The target is dihydrofolate reductase from Companilactobacillus mishanensis.

Target sequence: MRKVIFFGAISMDGFLADKDYSLDWLFKYDSKLVTEKCYDPFIKNVGTTIMGRQTYNDLIKEVGKVPYDDMDNYILSHHALPVEYQQSNVIQTSGPVTDLVRKLKVSAGKDIWIVGGGKLVTELISAKLIDTLEIQIAPVILGDGQRLFESVDAPSQFKLQSAEQYGQFTDLVFQL

Starting minibinder: DDDDDELLKLLKKFFNFLMYYGSPDDKVRKFFRIVENYDSLDFFTDEDLEYLHENYGRSRFFKKIYKRLKAFLRRKR

In silico complex, binder last:
């Protein structure tokens, strides 16, 4: 079965973004080592991405495209994506994400990256559909903002696979 | 000056995002290393601006700084 992976950065207190959906707090830290040591090995094995509408909007805002060229990119949205940013490898879907992930896991292919946001990740954790959590922790406390982990009905337990320091980041890998 | 210092900060911010979420190619990685180590935009060229515009011209963030980068290059000549 294909691996389903969350890969991304959070504050020490578990936020993907501040209250204004900004990543300015994250970009005060040099990301070179995290990119070379964590992102590059990870992305080589990814064949599909899945993201919520806000995550897509952030990529369009900051990059101008979904930049994952050699893979299919699923955007969870009930509203049409902007026509001026259409890409042949970007697929809008509005169905239950758990049905999509179960279908993709049993098909042939490379790893499935759950890009974000926190509501999507939490839903998949609750369904036991995240096999790996790889999280970079930046040394900042935000106090409020956009949580990676939202409310769950019961604890979800993982096994620690590795913990490494890269510059100011702590990279943690957890396996289901 | 203060305008050029702000522009350099914005460019650093843009490249940080590309390095972490933008699937950076070798040119973006090279730009990031240069921007990280410099306190001015003196390294920045017309060829650099053209490359960024071709690859990231649809980025809302890049659109905001494009005119300022272009104006900087005109002053540099």
């Amino acid at each position: 079965m294909r691996k389903v992976i969350f890969f991304g950065a959070i504050s020490m207190d578990g936020f993907l973004a501040d209250k204004d959906y900004s990543l300015d707090w994250l970009f005060k830290y040099d990301s070179k080592l995290v990119t070379e040591k964590c992102y590059d090995p990870f992305i080589k094995n990814v064949g599909t991405t899945i993201m919520g509408r806000q995550t897509y909007n952030d990529l369009i805002k900051e990059v101008g495209k979904v930049p994952y060229d050699d893979m299919d990119n699923y955007i969870l949205s009930h509203h049409a994506l902007p026509v001026e940013y259409q890409q042949s490898n970007v697929i809008q879907t509005s169905g239950p994400v758990t049905d999509l992930v179960r279908k993709l896991k049993v098909s042939a292919g490379k790893d499935i990256w759950i890009v974000g946001g926190g509501k999507l990740v939490t839903e998949l954790i609750s369904a036991k559909l995240i096999d790996t959590l790889e999280i970079q922790i930046a040394p900042v406390i935000l106090g409020d903002g956009q949580r990676l982990f939202e409310s769950v009905d019961a604890p979800s337990q993982f096994k620690l696979q590795s913990a490494e320091q890269y510059g100011q980041f702590t990279d943690l890998v957890f396996q289901l | 000056d203060d305008d050029d210092d702000e522009l350099l900060k914005l460019l650093k911010k843009f490249f940080n995002f590309l390095m972490y979420y933008g699937s950076p190619d070798d040119k973006v990685r090279k730009f990031f290393r240069i921007v990280e180590n410099y306190d001015s935009l003196d390294f920045f060229t017309d060829e650099d601006l053209e490359y960024l515009h071709e690859n990231y011209g649809r980025s809302r963030f890049f659109k905001k700084i494009y005119k300022r980068l272009k104006a900087f290059l005109r002053r540099k000549r």

Nothing here is measured in a lab, so every structure and every outcome is a computational prediction.

## Mutant 1: N55Y and S59E

Our model suggests that N55Y with S59E severely hinders recognition of the target. In the starting design, our first template, N55 only grazes the target's K65. The binder's S59 sits in the loop after helix 3, lying against target V63 and hydrogen bonding to the backbone of K61 and E62. The mutant cannot be placed reliably. A glutamate may be too long for this spot and repelled by E62, though the tyrosine could also contribute.

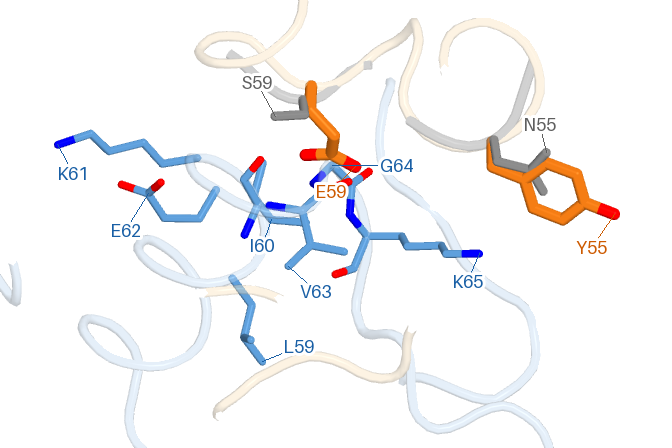
S59E and N55Y laid onto the template's pose near target K61 to K65, with old side chains gray, new ones orange and target residues blue. In every panel, a dashed line is a polar contact in that particular model; the discussion ignores those that don't recur across predictions.

## Mutant 2: Y20I and S23A

Y20I with S23A may make the binder more potent than the template. On helix 1, Y20 reaches target A9, L26, S31 and V34, with hydrogen bonds to Q136 and the A9 backbone. Isoleucine gives up those bonds and settles against L26 and F27, suggesting that a compact hydrophobic group is enough here. In the following loop, alanine keeps the serine's contact with target P67 and Y68. Either mutation could explain the gain, and both enter the template.

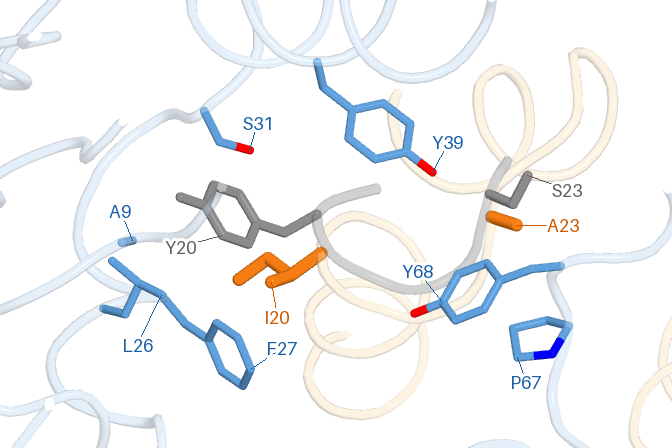
Y20I and S23A with target A9, L26, F27, S31, P67 and Y68.

## Mutant 3: G22V and N55I

G22V and N55I together are predicted to disfavor binding. Valine fills more space against target V63 and P67, which the loop glycine only brushes, but the binder's L18 loses V63 and its A23 loses P67. The added bulk may be displacing its neighbors. Meanwhile, the backbone hydrogen bond that N55 makes to target K65 in this template disappears with isoleucine.

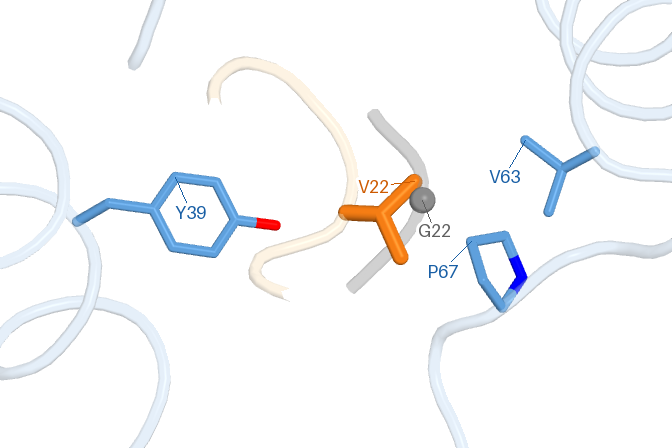
G22V beside target Y39, V63 and P67.

## Mutant 4: N16V and R29L

When N16V and R29L are applied, the modelled association with the target weakens sharply. In the template, N16 on helix 1 rests against target F27, and R29 on helix 2 forms a salt bridge with target D40. The mutant has no dependable placement. Leucine cannot replace that charge pairing, which is a plausible cost, although the valine's share is unknown.

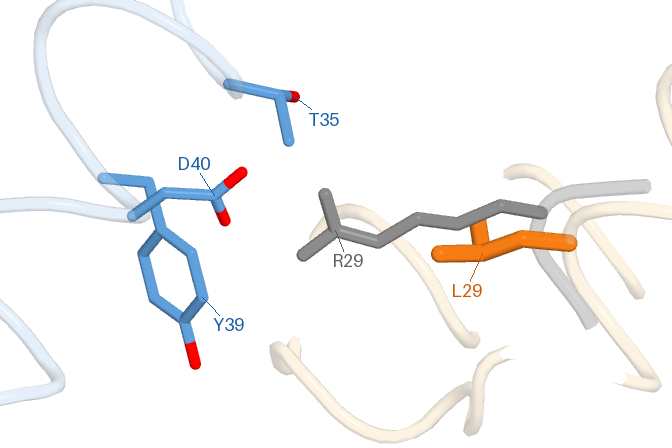
R29L near target T35, Y39 and D40.

## Mutant 5: N16L and Y56H

Against the target, the N16L and Y56H form is predicted to perform far worse than the template. Leucine keeps the contact with target F27. On helix 3, Y56 lies against target V63 and K65, whereas histidine offers a hydrogen bond to the V63 backbone instead. The smaller, more polar ring may cover this surface poorly, but the leucine could be harmful too.

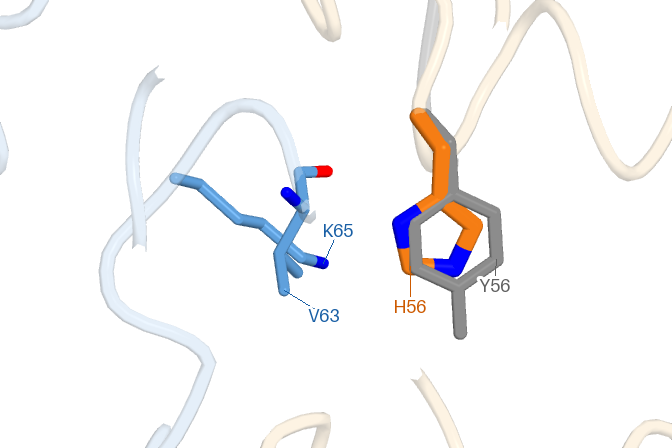
Y56H beside target V63 and K65.

## Mutant 6: R58Q and F61R

Our model suggests that R58Q with F61R hinders recognition. The binder's loop residue R58 hydrogen bonds to the backbone of target E84 and, through its own backbone, to Y85. Glutamine touches G64 and Y85 but makes neither bond. On helix 4, F61R exchanges a backbone hydrogen bond with target K61 for a salt bridge with E62. The new charge pair apparently does not make up for what is lost.

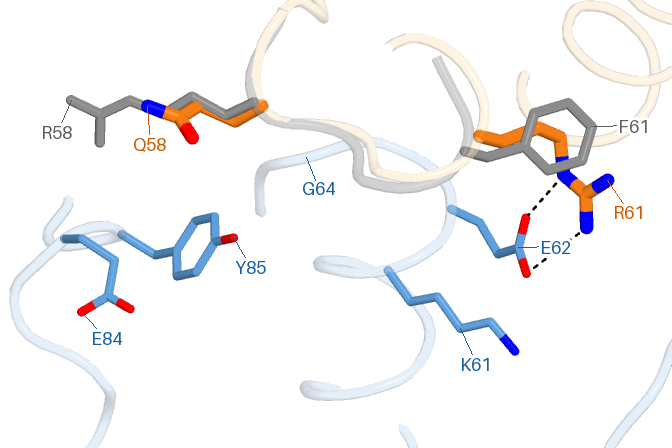
R58Q and F61R with target K61, E62, G64, E84 and Y85.

## Mutant 7: E36D and Y56M

E36D with Y56M may leave the binder much less potent than the template. No trustworthy complex emerges. E36, on helix 2, has no stable contact to lose, so suspicion falls on removing the Y56 ring from target V63 and K65. Methionine is hydrophobic but lacks a broad, flat face, which may matter here.

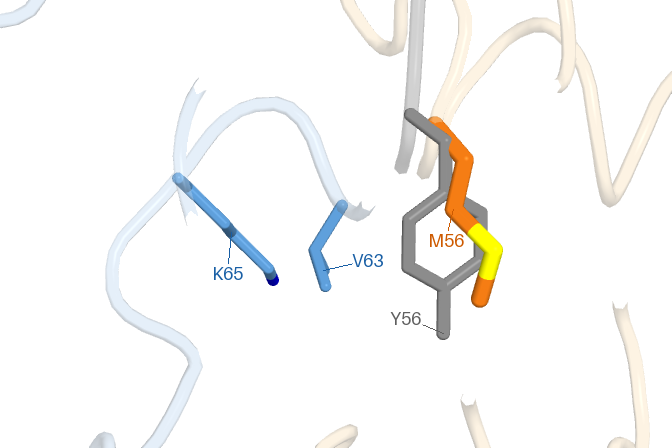
Y56M near target V63 and K65.

## Mutant 8: M19L and N55Y

The combination of M19L and N55Y disfavors binding in the prediction. On helix 1, leucine makes fuller contact with target T35 than methionine does. The tyrosine, however, only skims target K65, and the backbone hydrogen bond made by N55 is gone. The same bond vanishes with N55I, so asparagine may help position the end of helix 3, though neither replacement is tested alone.

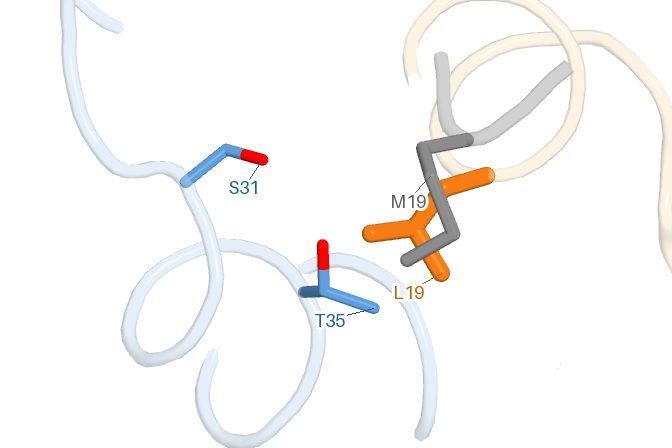
M19L beside target S31 and T35.

## Mutant 9: F32Y and R33E

With F32Y and R33E applied, binding is expected to strengthen. Both sit on helix 2, where the template's F32 has no lasting contact and R33 lies near the like-charged K32 of the target. Tyrosine's hydroxyl allows hydrogen bonds to target D30 and the S31 backbone, while glutamate forms a salt bridge with K32. On helix 1, M19 also gains a backbone hydrogen bond to target T35, and I20 reaches S31. Both mutations seem to complement this polar patch, and both join the template.

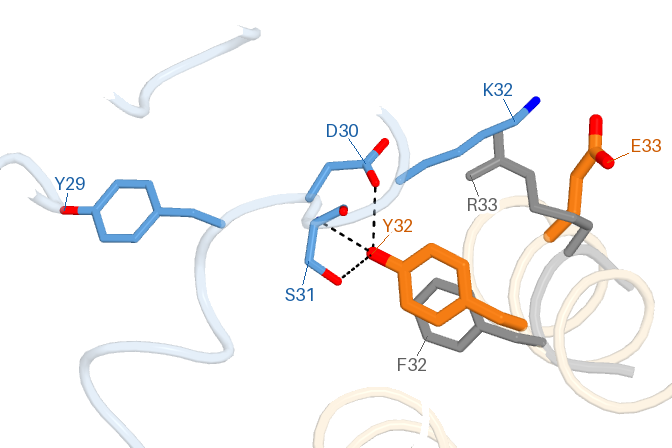
F32Y and R33E facing target Y29, D30, S31 and K32.

## Mutant 10: N16Y and P24S

The N16Y and P24S form performs worse than the template in our model. The tyrosine spreads across target L26, F27 and S31 and bonds to the backbone of L26 and Y29. The loop serine adds hydrogen bonds to the backbone of target P67 and D69. Yet the binder's F17 loses target L23 and V63, and M19 loses its bond to T35. The new contacts may come at the price of shifting helix 1, or of losing proline's rigidity.

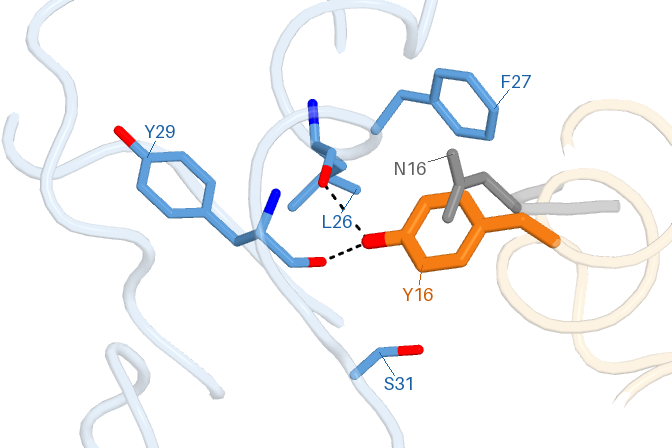
N16Y with target L26, F27, Y29 and S31.

## Mutant 11: F17T and R29S

Our model suggests that F17T with R29S impairs recognition. From helix 1, F17 spans target L23, F27, E62 and V63, and the small threonine retains only F27. The binder's Y21 picks up contacts with E62 and V63, apparently without compensating. Serine also gives up the salt bridge to target D40, so hydrophobic coverage and charge pairing are lost together.

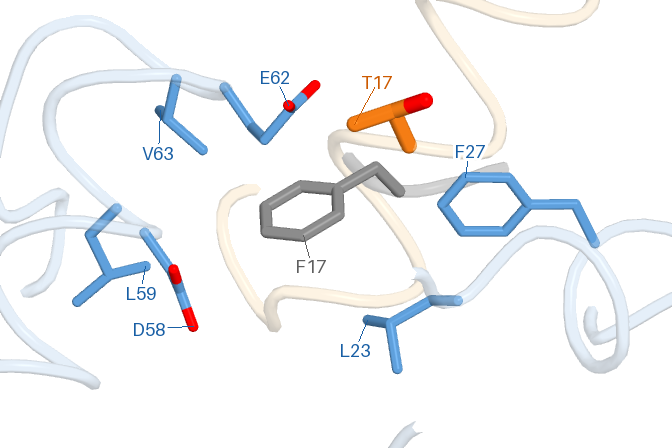
F17T among target L23, F27, E62 and V63.

## Mutant 12: Y56A and R58F

Y56A with R58F may render the binder far less potent than the template. The model finds no convincing way to seat it. Alanine removes the ring that covers target V63, and phenylalanine has no side-chain donor for the backbone of target E84. Every replacement of Y56 or R58 so far accompanies a decline, suggesting that this stretch helps anchor the binder.

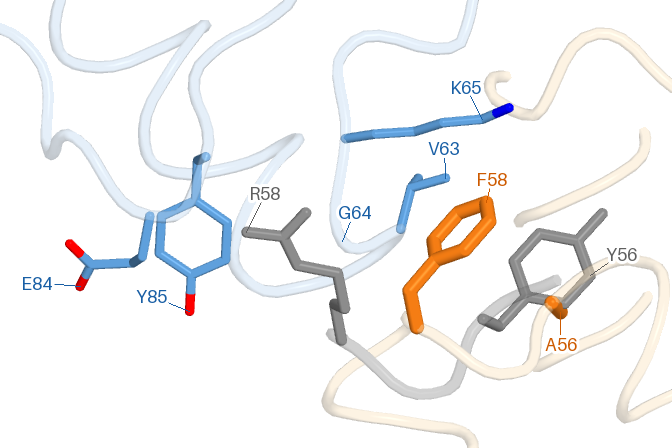
R58F and Y56A near target V63, K65, E84 and Y85.

## Mutant 13: F17M and R60M

F17M and R60M together have a roughly neutral influence on predicted binding. M17 keeps target F27 and E62 but loses L23 and V63, while the binder's N16 gains hydrogen bonds to the backbone of target Y29 and S31, perhaps offsetting the loss. On helix 4, M60 preserves both the backbone hydrogen bond and the contact with target K61, so arginine's charge seems dispensable there. The template stays as it is.

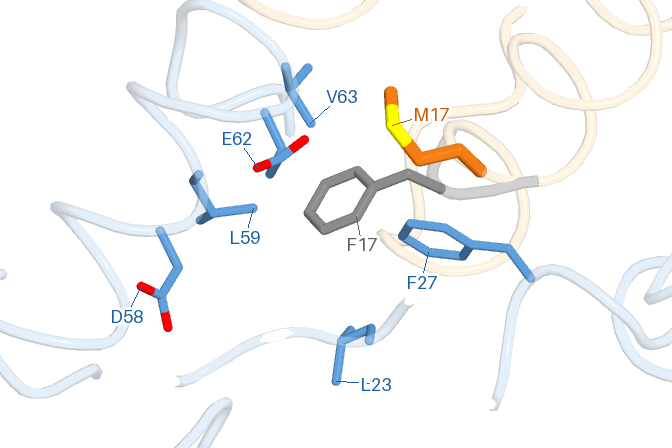
F17M among target L23, F27, E62 and V63.

## Mutant 14: F14I and F17Y

When F14I and F17Y are applied, the computed binding weakens. Isoleucine gives up the faint contact between F14 and target E62. Tyrosine keeps target L23, F27 and E62 but loses V63, and the backbone hydrogen bonds from M19 to target T35 and from R58 to target Y85 disappear. An extra hydroxyl may fit poorly in this largely hydrophobic site, or F14 may help support helix 1.

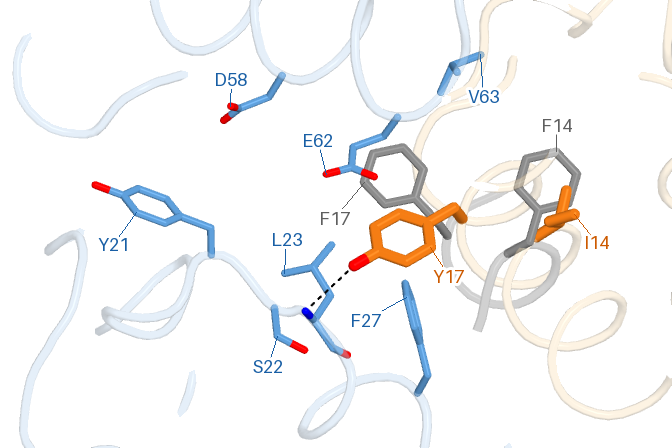
F17Y and F14I with target L23, F27, E62 and V63.

## Mutant 15: K13R and F61Q

The K13R and F61Q form is predicted to perform far better than the template. On helix 1, K13 forms a salt bridge with target D24. Arginine keeps it, adds another with E62 and lies against F27, its broad charged group linking separate target helices. Glutamine retains the backbone hydrogen bond to target K61 and the contact with E62. The contacts point to arginine as the likelier cause, though it is not tested alone. Both mutations are carried forward.

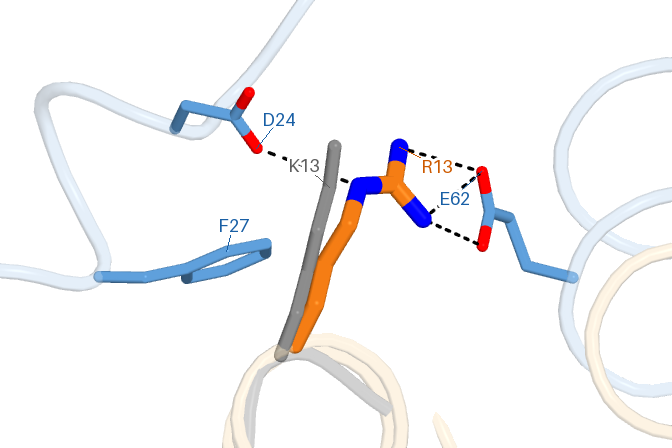
K13R with target D24, F27 and E62.

## Mutant 16: R13Y and S59H

Our model suggests that R13Y with S59H greatly hinders recognition. The mutant has no reliable bound arrangement. Tyrosine cannot form the salt bridges to target D24 and E62, and histidine puts a ring where serine nestles against the backbone of target K61 and E62. As with S59E, a larger side chain may simply not fit, although the lost arginine could account for the drop.

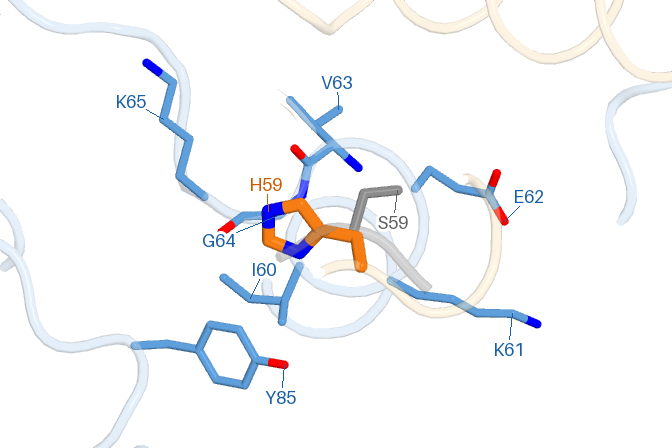
S59H near target K61, E62, V63 and G64.

## What the target wants

The best design is mutant 15, which carries K13R, Y20I, S23A, F32Y, R33E and F61Q. It has a confidently modelled interface and is predicted to bind far better than the start.

Final sequence: DDDDDELLKLLKRFFNFLMIYGAPDDKVRKFYEIVENYDSLDFFTDEDLEYLHENYGRSRQFKKIYKRLKAFLRRKR

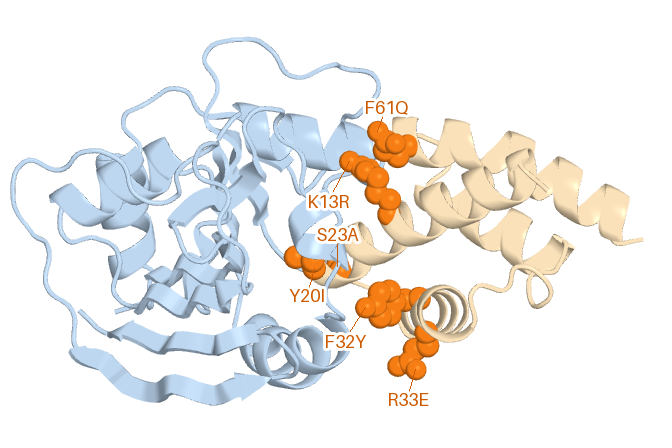
The whole final complex, with the target pale blue, the binder pale orange and side chains that differ from the start shown as orange spheres.

Since mutations come in pairs, each preference is an inference. The predictions favor a hydrophobic core on helix 1, with phenylalanine or perhaps methionine at binder position 17 and isoleucine at 20, covering the target's surface around F27. Around that core they favor matched polar groups: R13 for target D24 and E62, R29 for D40, E33 for K32, and Y32 for D30 and the S31 backbone.

Further along the binder, they favor keeping N55, the Y56 ring against target V63, R58 reaching E84 and Y85, and a small serine at 59. Positions 60 and 61 hydrogen bond through their backbones and seem more tolerant, although arginine at 61 loses that bond.

The predictions argue against bulk at binder positions 16, 22 and 59, against threonine or tyrosine at 17, and against giving up salt bridges. They also caution against new contacts that displace established ones.